The problem at this site is how to grip a surface made mostly of hydrocarbon. The target, a DUF4345 domain-containing protein from Mycobacteriaceae, presents helices lined with aliphatic and aromatic side chains, with few polar groups to steer a partner. The binder is an 80-residue helical minibinder.

Target sequence: MKALRAFGWFSGLLLIAIGLSRMALSLDSIPDGQDVNATVDSESRAAGALLIGFGIGYIEAFRRARIPAGAVRLLALTMALLGVSRLISMADVGMPHPSFTVACVVEFVAAGLTYWYATLADRGVR

Starting binder: SEEFYKGATTPIATILMKLIAAIAKEAEPTVEEFEGLQLAVVAIAIAAQKATGNEELLKVGQEIYDEIQKLKEEKEAEDN

Predicted complex (target, then binder):
């Protein structure tokens, strides 16, 4: 229980940190990134804001004494979709900077761990 | 910028692998769940080493893999 909660807090804080960096620096915060126009810059910063919200969601869900299973499953789905989106990008345009292959692996691992946390609520884990 | 990401990848991967080791000890996984945790550790260690060139990540991953393997074998013995 403590280890999975630590994972949730770690994930939430990391997402907030990445989201803040993306909002503040846009494509300058991304390896191999280039700010090619105002439209891409605007979308990049908006994605950062979504990451902050996602990270806050992790902290709110994992800090609770009673596991909010519905919210945790939504976090798991969202994390899995991030991993899938990276796979789609790899299929369409090729391999990104290696840090984003790490991100893909981490996102799927995190999705699995997040989902497992939700199932513990269903089992009545103490 | 690239130096920053290499620097950040190492502690992030290390922390996540250590959290997985702690989960393996705490959450009483099934044999299949132990195998999933081992796969996660291997995937993280390899991806992070390729991204950073830091061979220590493979050593950390190997140590945690072996630790989980011992727990998995203890679980298999109990189930028999």
């Amino acid at each position: 229980m403590k280890a999975l909660r630590a994972f949730g807090w770690f994930s939430g804080l990391l997402l907030i940190a990445i989201g803040l960096s993306r909002m503040a620096l846009s494509l300058d915060s991304i390896p191999d990134g280039q700010d090619v126009n105002a439209t891409v810059d605007s979308e990049s910063r908006a994605a950062g804001a979504l990451l902050i919200g996602f990270g806050i969601g992790y902290i709110e869900a994992f800090r609770r004494a009673r596991i909010p299973a519905g919210a945790v499953r939504l976090l798991a789905l969202t994390m899995a979709l991030l991993g899938v989106s990276r796979l789609i990008s790899m299929a369409d345009v090729g391999m990104p900077h290696p840090s984003f292959t790490v991100a893909c692996v981490v996102e799927f691992v995190a999705a699995g761990l997040t989902y497992w946390y939700a199932t513990l609520a269903d089992r009545g884990v103490r | 910028s690239e130096e920053f990401y290499k620097g950040a990848t190492t502690p992030i991967a290390t922390i996540l692998m250590k959290l997985i080791a702690a989960i393996a000890k705490e959450a009483e996984p099934t044999v299949e769940e132990f195998e999933g945790l081992q796969l996660a550790v291997v995937a993280i260690a390899i991806a992070a080493q390729k991204a950073t060139g830091n061979e220590e990540l493979l050593k950390v991953g190997q140590e945690i893999y072996d630790e989980i393997q011992k727990l998995k074998e203890e679980k298999e013995a109990e189930d028999n």

All structures and binding outcomes here are computed, not measured. Each step makes substitutions in the incumbent, meaning the best binder so far.

## Step 1: E2R/T9I/I15L/E26P

Binder Glu2 grazes target His97, Thr9 and Ile15 rest on target Val102 and Phe10, and Glu26 hydrogen-bonds to the target backbone from Met1 to Ala3. Following these substitutions, the binder is predicted to bind far more weakly.

No reliable pose emerges. Proline is a plausible culprit, since it removes the hydrogen-bonding carboxylate and tends to disrupt helices, but its effect isn't isolated.

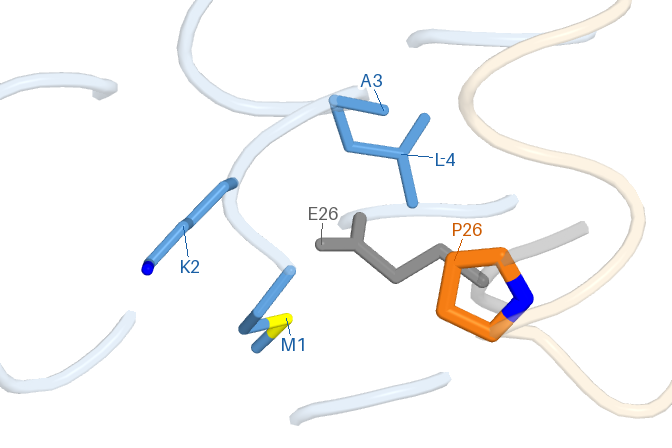
E26P laid onto the earlier pose, with the old side chain gray, the new one orange and target Met1 to Leu4 blue. In every panel, a dashed line is a polar contact in that particular model; a bond that most other predictions lack is treated as absent in the text.

## Step 2: E26R/P29V/E33F

Binder Glu26 holds the target's N-terminal backbone, Pro29 and Glu33 lie against target Trp116, and Glu33 forms a salt bridge with target Arg123. Should this set be adopted, the target is expected to be held far more weakly.

The complex can't be modelled with confidence. Losing polar anchors at both glutamates may be responsible, though the loop proline could matter too.

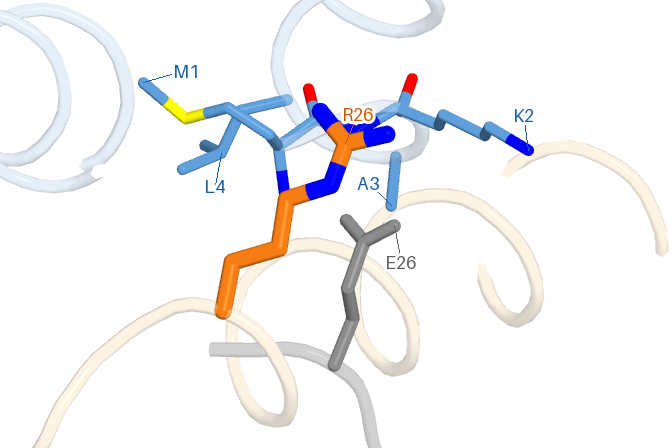
E26R overlaid on the earlier pose, beside target Met1, Lys2, Ala3 and Leu4.

## Step 3: I23M

Ile23, in the binder's first helix, sits among target Ala3, Leu4, Leu113 and Trp116. What I23M does to predicted binding is improve it, and this variant becomes the incumbent.

Met23 keeps those neighbours and also reaches target Phe7. Binder Ile20 picks up target Leu113, while Tyr5 and Leu19 stop packing against target Ser29 and Ala6, respectively. Methionine's longer, unbranched chain probably follows this hydrophobic hollow better than isoleucine can.

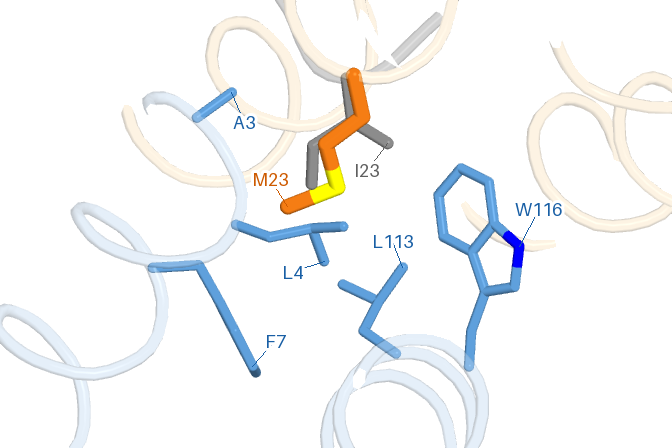
I23M among target Ala3, Leu4, Phe7, Leu113 and Trp116.

## Step 4: Y5E

Binder Tyr5, early in the first helix, leans on Pro31 in a target loop. Following Y5E, the modelled binder binds more strongly, so Glu5 is carried forward with Met23.

Glu5 touches the same proline, and the contacts don't explain the gain. A charged side chain may simply suit this edge of the interface.

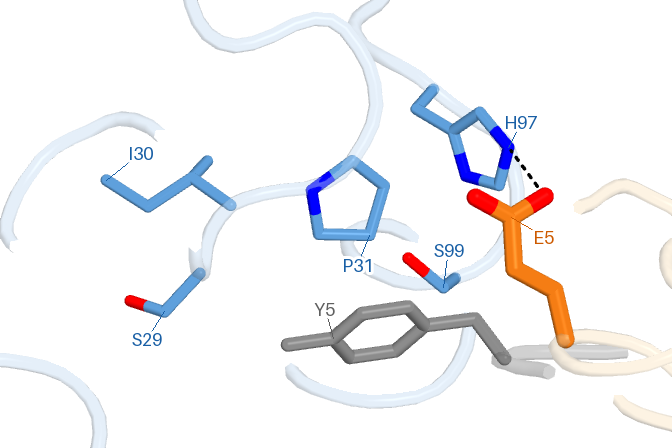
Y5E near target Ser29, Pro31, His97 and Ser99.

## Step 5: A40L

Ala40, in the binder's second helix, meets target Val109. Should A40L be adopted, the predicted hold on the target will be far weaker.

Leu40 adds target Leu113, and the first helix gains some contacts, but binder Ala47 loses target Val102. Leucine may shift how the second helix sits, buying local packing at a cost farther along.

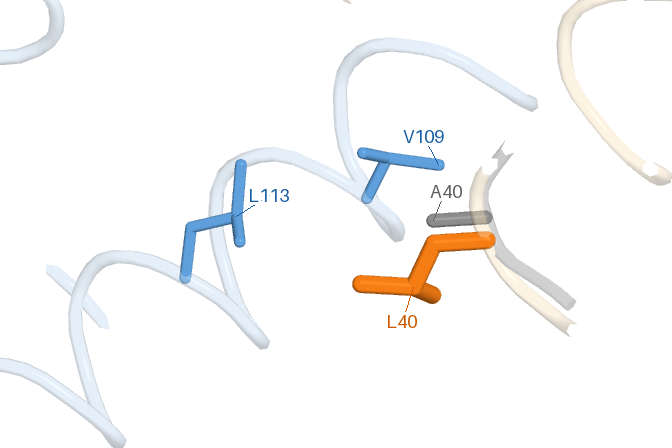
A40L beside target Val109 and Leu113.

## Step 6: I44M

Binder Ile44, a turn along the second helix, also rests on target Val109. The computed effect of I44M, relative to the incumbent, is a large reduction in binding.

Met44 reaches target Phe108 as well, and binder Glu26 gains packing against target Met1, yet binder Ala47 again leaves target Val102. Isoleucine's compact, branched shape may seat this helix better.

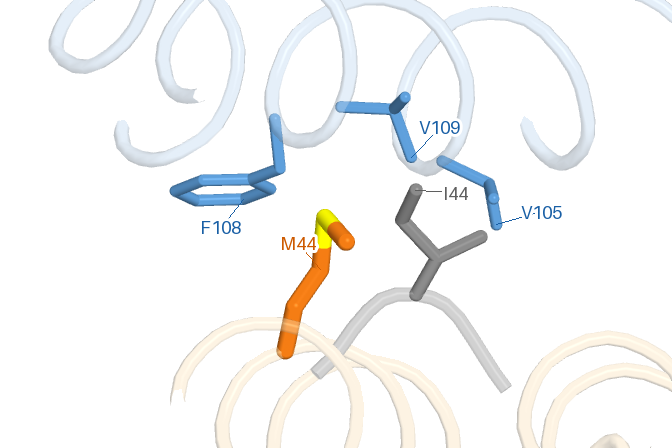
I44M with the old binder laid onto the new pose, near target Val105, Phe108 and Val109.

## Step 7: Q38L

Gln38, in the binder's second helix, has no lasting contact with the target. Following Q38L, predicted binding is much weaker.

Leu38 has none either, so the contacts offer no explanation. An effect on the binder's own fold is possible.

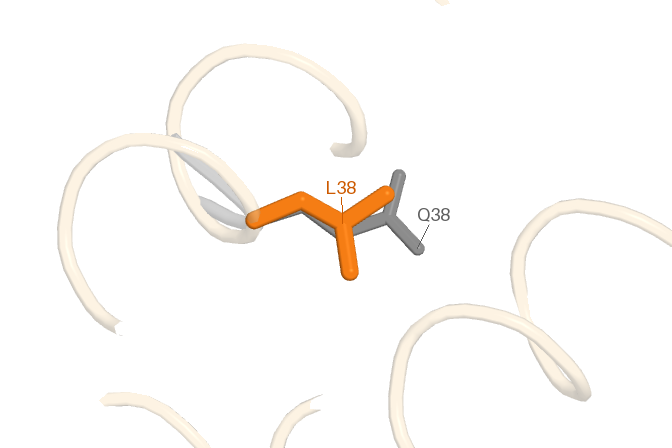
Q38L, with no target residue near enough to draw.

## Step 8: E5P/A43Y/A51I

Binder Glu5 touches target Pro31, Ala43 skims target Val105, and Ala51 sits against target Pro98. Should these substitutions be adopted, the target is expected to be held far more loosely.

There is no dependable pose to inspect. A proline within the first helix or added bulk on the second could each be to blame.

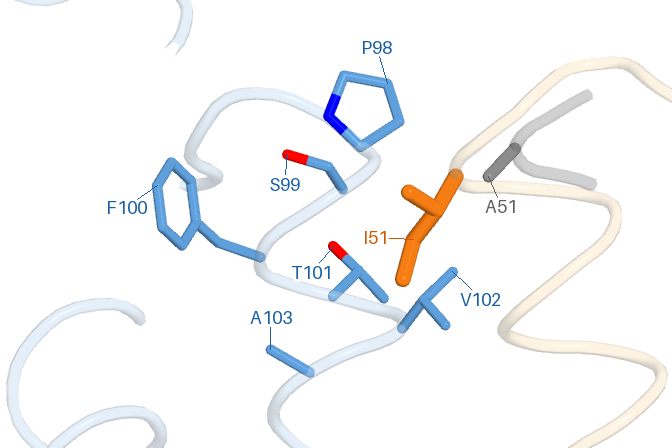
A51I placed on the earlier pose, alongside target Pro98 to Ala103.

## Step 9: A40Y

Binder Ala40 offers only a methyl group to target Val109. What A40Y does to this incumbent's predicted binding is reduce it sharply.

The variant finds no trustworthy placement. Tyrosine is apparently hard to accommodate in this particular sequence, but there are no contacts to show why.

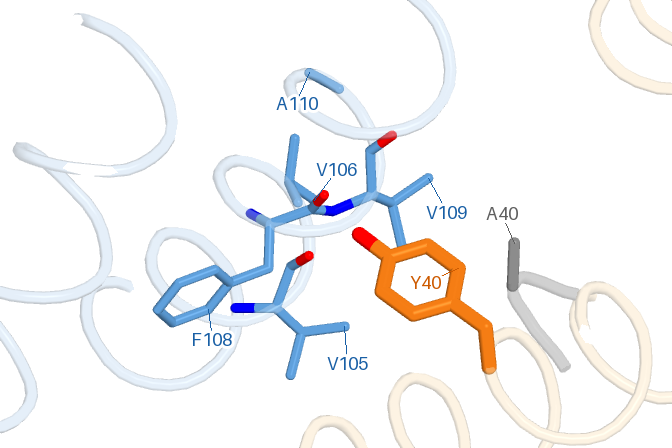
A40Y superimposed on the earlier pose, near target Val105, Val106, Phe108 and Val109.

## Step 10: E5Y/M23I/A40S

Binder Glu5 touches target Pro31, Met23 fills the hollow by target Phe7, and Ala40 meets target Val109. Following two reversions and a new serine, the binder is predicted to bind more weakly.

Tyr5 hydrogen-bonds to the backbone of target Ser29, and Ser40 keeps target Val109. However, Ile23 falls short of target Phe7, and binder Ile20 loses target Leu113. Undoing two earlier gains probably accounts for the decline, leaving serine's own effect unknown.

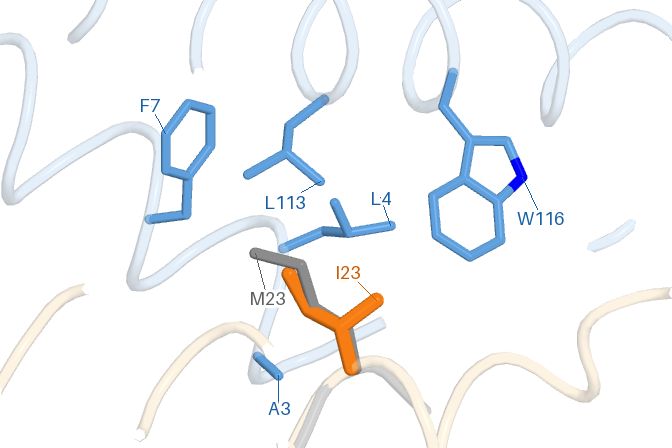
M23I among target Ala3, Leu4, Phe7, Leu113 and Trp116.

## Step 11: E5Y/A22K/A43L/V60F

Binder Glu5 lies on target Pro31, Ala22 and Ala43 brush target Ala3 and Val105, and Val60 in the third helix makes no steady contact. Should this set be adopted, the modelled grip will be weaker.

The new side chains have essentially the same contacts, so the extra bulk buys no packing. The loss fits the preference for Glu5 in step 4, though the other substitutions may contribute.

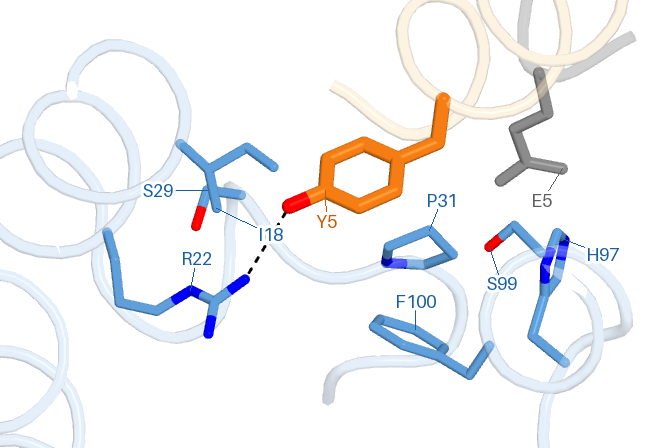
E5Y near target residues including Ser29, Pro31, His97 and Ser99.

## Step 12: L16M

Leu16, midway along the binder's first helix, bridges target Phe7 and Val106. What L16M does to predicted binding is essentially nothing, and Leu16 stays.

Met16 keeps target Phe7 and exchanges Val106 for Phe10, which looks like an even trade of hydrophobic contacts.

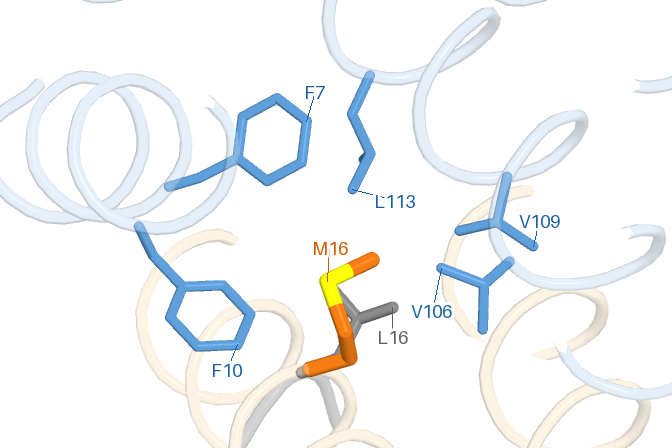
L16M with target Phe7, Phe10, Val106, Val109 and Leu113.

## Step 13: T9F/I20Y/A40L

Binder Thr9, Ile20 and Ala40 meet target Val102, Leu113 and Val109, respectively. Following these enlargements, computed binding is far weaker.

No convincing pose results. A40L is already harmful alone in this incumbent, so the two aromatics can't be judged separately.

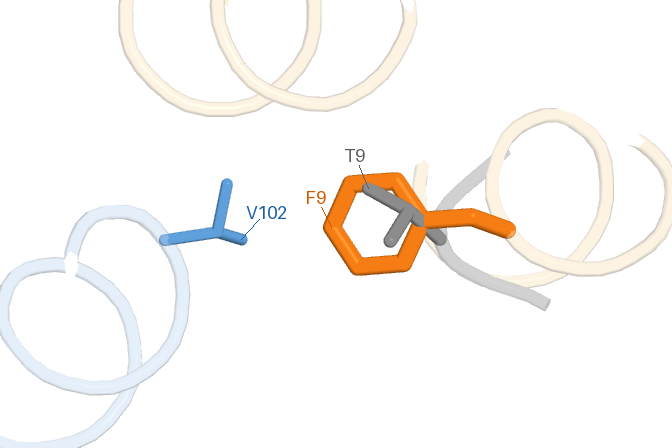
T9F laid onto the earlier pose, beside target Val102.

## Step 14: A51L

Ala51, late in the binder's second helix, sits against target Pro98. Should A51L be adopted, the target is predicted to be held much more weakly.

The binder's placement becomes uncertain. The chains may approach too closely here for a larger side chain, which would also fit the loss with Ile51 in step 8.

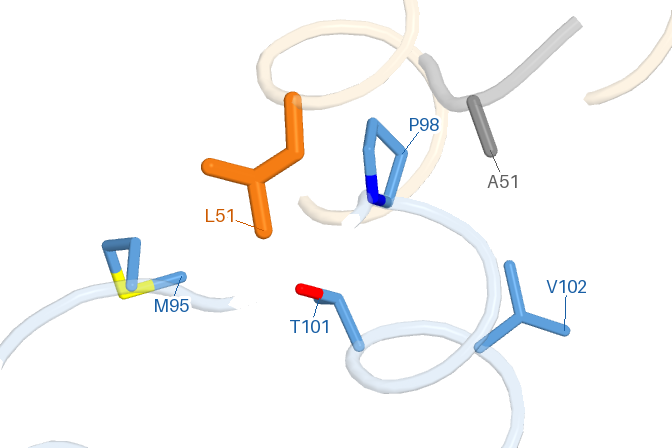
A51L overlaid on the earlier pose, near target Met95, Pro98, Thr101 and Val102.

## Step 15: E28D/A40F/A43L

Binder loop residue Glu28 grazes target Arg123, Ala40 rests on target Val109, and Ala43 skims target Val105. The expected effect of this variant is to reduce binding greatly.

Without a reliable pose, the cause stays open. Enlarging residues on neighbouring turns might disturb the seating of the second helix.

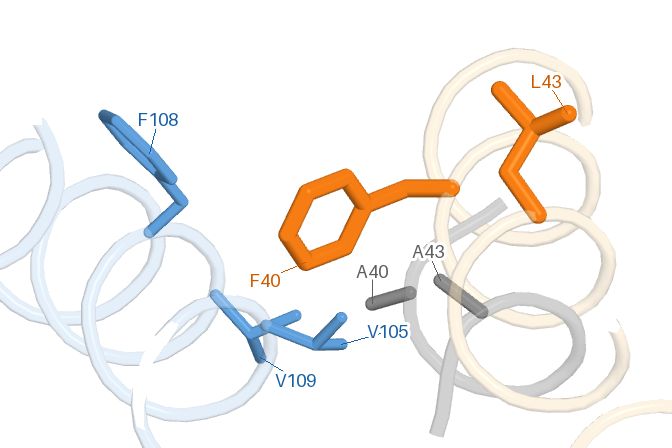
A40F/A43L placed on the earlier pose, facing target Val105, Phe108 and Val109.

## Step 16: T9W

Thr9, in the binder's first helix, touches target Val102. Following T9W, the binder is predicted to bind about as strongly as before, so the incumbent stands.

Trp9 spreads over target Ser99, Val102, Ala103 and Val106 and hydrogen-bonds to the Ser99 backbone. There seems to be room for a large ring, but the added contacts bring no clear benefit.

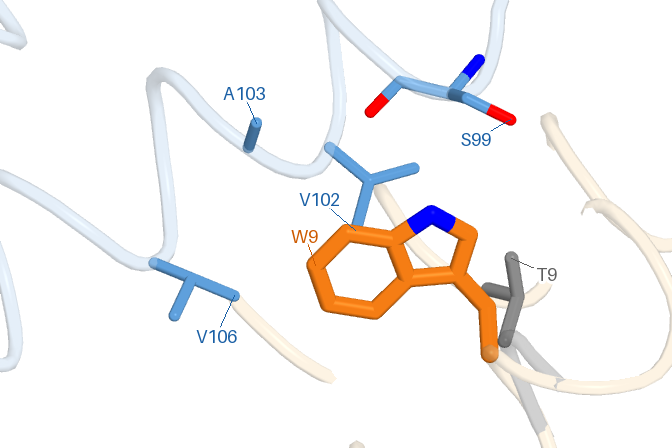
T9W with target Ser99, Val102, Ala103 and Val106.

## Step 17: A40I/A47I/A48K

On the binder's second helix, Ala40 meets target Val109, Ala47 nestles against target Val102 and Val105, and Ala48 just reaches Val102. Should all three be replaced, the computed hold will be far weaker.

No credible complex is obtained. Branched bulk at close-fitting position 47, or a charge beside a valine, could be costly, but neither is tested alone.

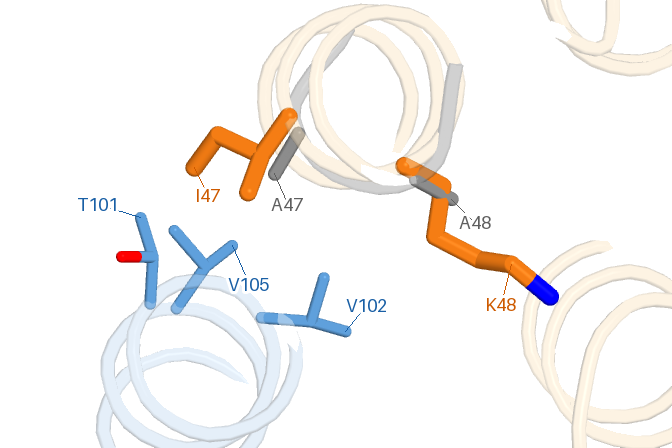
A47I/A48K superimposed on the earlier pose, near target Thr101, Val102 and Val105.

## Step 18: T9I/A27V/A40Y

Binder Thr9 touches target Val102, Ala27 at the end of the first helix touches target Trp116, and Ala40 meets target Val109. What this variant does to predicted binding is improve it, and all three substitutions enter the incumbent.

Ile9 keeps target Val102, Val27 adds target Leu120, and Tyr40 lies across target Val109, Gly112 and Leu113. Glycine has no side chain, which may leave a shelf for the ring.

A40Y alone is strongly unfavorable in step 9, so its effect appears to depend on its companions, perhaps through a small change in seating. Binder Ala47 loses target Val102 here too, so that loss cannot by itself explain steps 5 and 6.

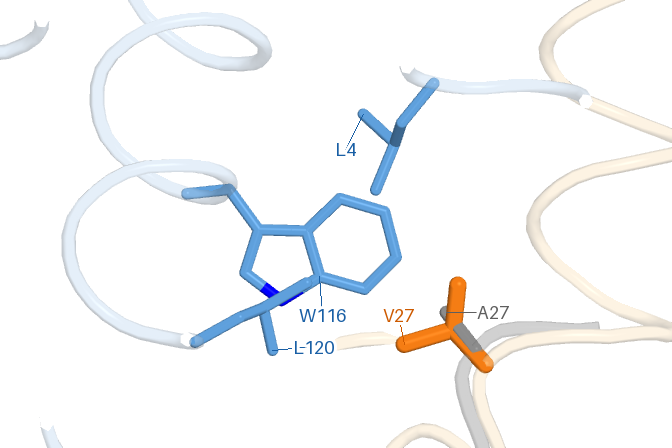
A27V beside target Leu4, Trp116 and Leu120.

## Step 19: I9T/P11A/A22E/V42R

Binder Ile9 rests on target Val102 and Ala22 brushes target Ala3, while Pro11 and Val42 make no steady contact. Following these substitutions, the binder is predicted to bind more strongly, and the set is kept.

Contacts at the substituted positions are unchanged. Elsewhere, binder Glu2 and Glu5 gain hydrogen bonds to target His97 and Ser99, and Ala47 regains target Val102. Removing a proline may let the first helix settle better, although no single substitution can be credited. The return to Thr9 suggests that Tyr40 doesn't need Ile9 in this sequence.

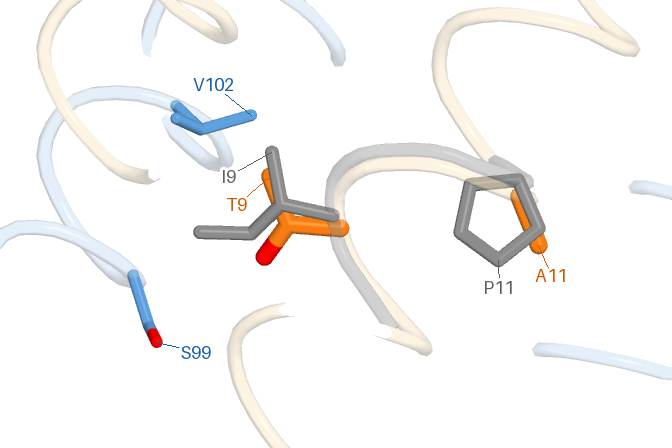
I9T/P11A with target Ser99 and Val102.

## The resulting design

The step 19 incumbent is the best overall, with a confidently modelled interface and far better predicted binding than the start. It carries Y5E/P11A/A22E/I23M/A27V/A40Y/V42R.

Final binder: SEEFEKGATTAIATILMKLIAEMAKEVEPTVEEFEGLQLYVRAIAIAAQKATGNEELLKVGQEIYDEIQKLKEEKEAEDN

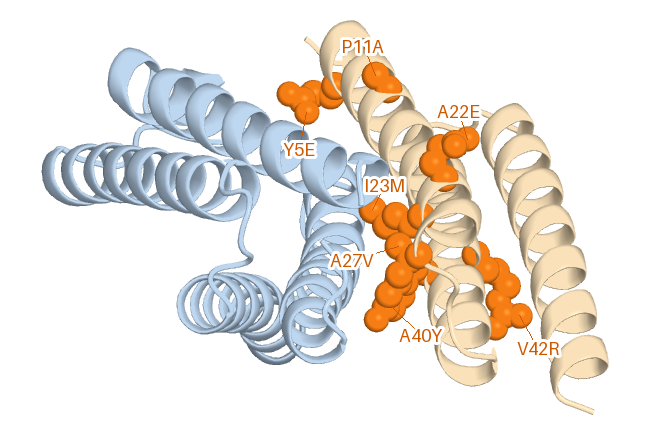
The whole final complex, with the target pale blue, the binder pale orange and side chains that differ from the start as orange spheres.

The predictions favor a continuous hydrophobic stripe on the binder's first helix. Ile12, Ile15, Leu16 and Leu19 cover the region around target Phe7 and Phe10, Ile20 meets target Leu113, and a flexible methionine at 23 reaches into the hollow between target Phe7 and Trp116. Binder Val27, Pro29 and Leu37 gather around that tryptophan.

On the second helix, they favor isoleucine at 44 and alanine at 51, and probably at 47. Tyrosine at 40 is favored only in combination, and both improved designs that contain it also contain Val27.

At the ends of the interface, the favored design uses glutamates: Glu2 and Glu5 for target His97 and Ser99, Glu26 for the target's N-terminal backbone, and Glu33 for target Trp116 and Arg123.

The predictions argue against enlarging position 40 or 51 in isolation, and against Met44 or Leu38. Less directly, they discourage prolines in the first helix and replacing Glu26 or Glu33. Extra contacts alone are a poor guide here, since several variants gain them with no improvement in predicted binding.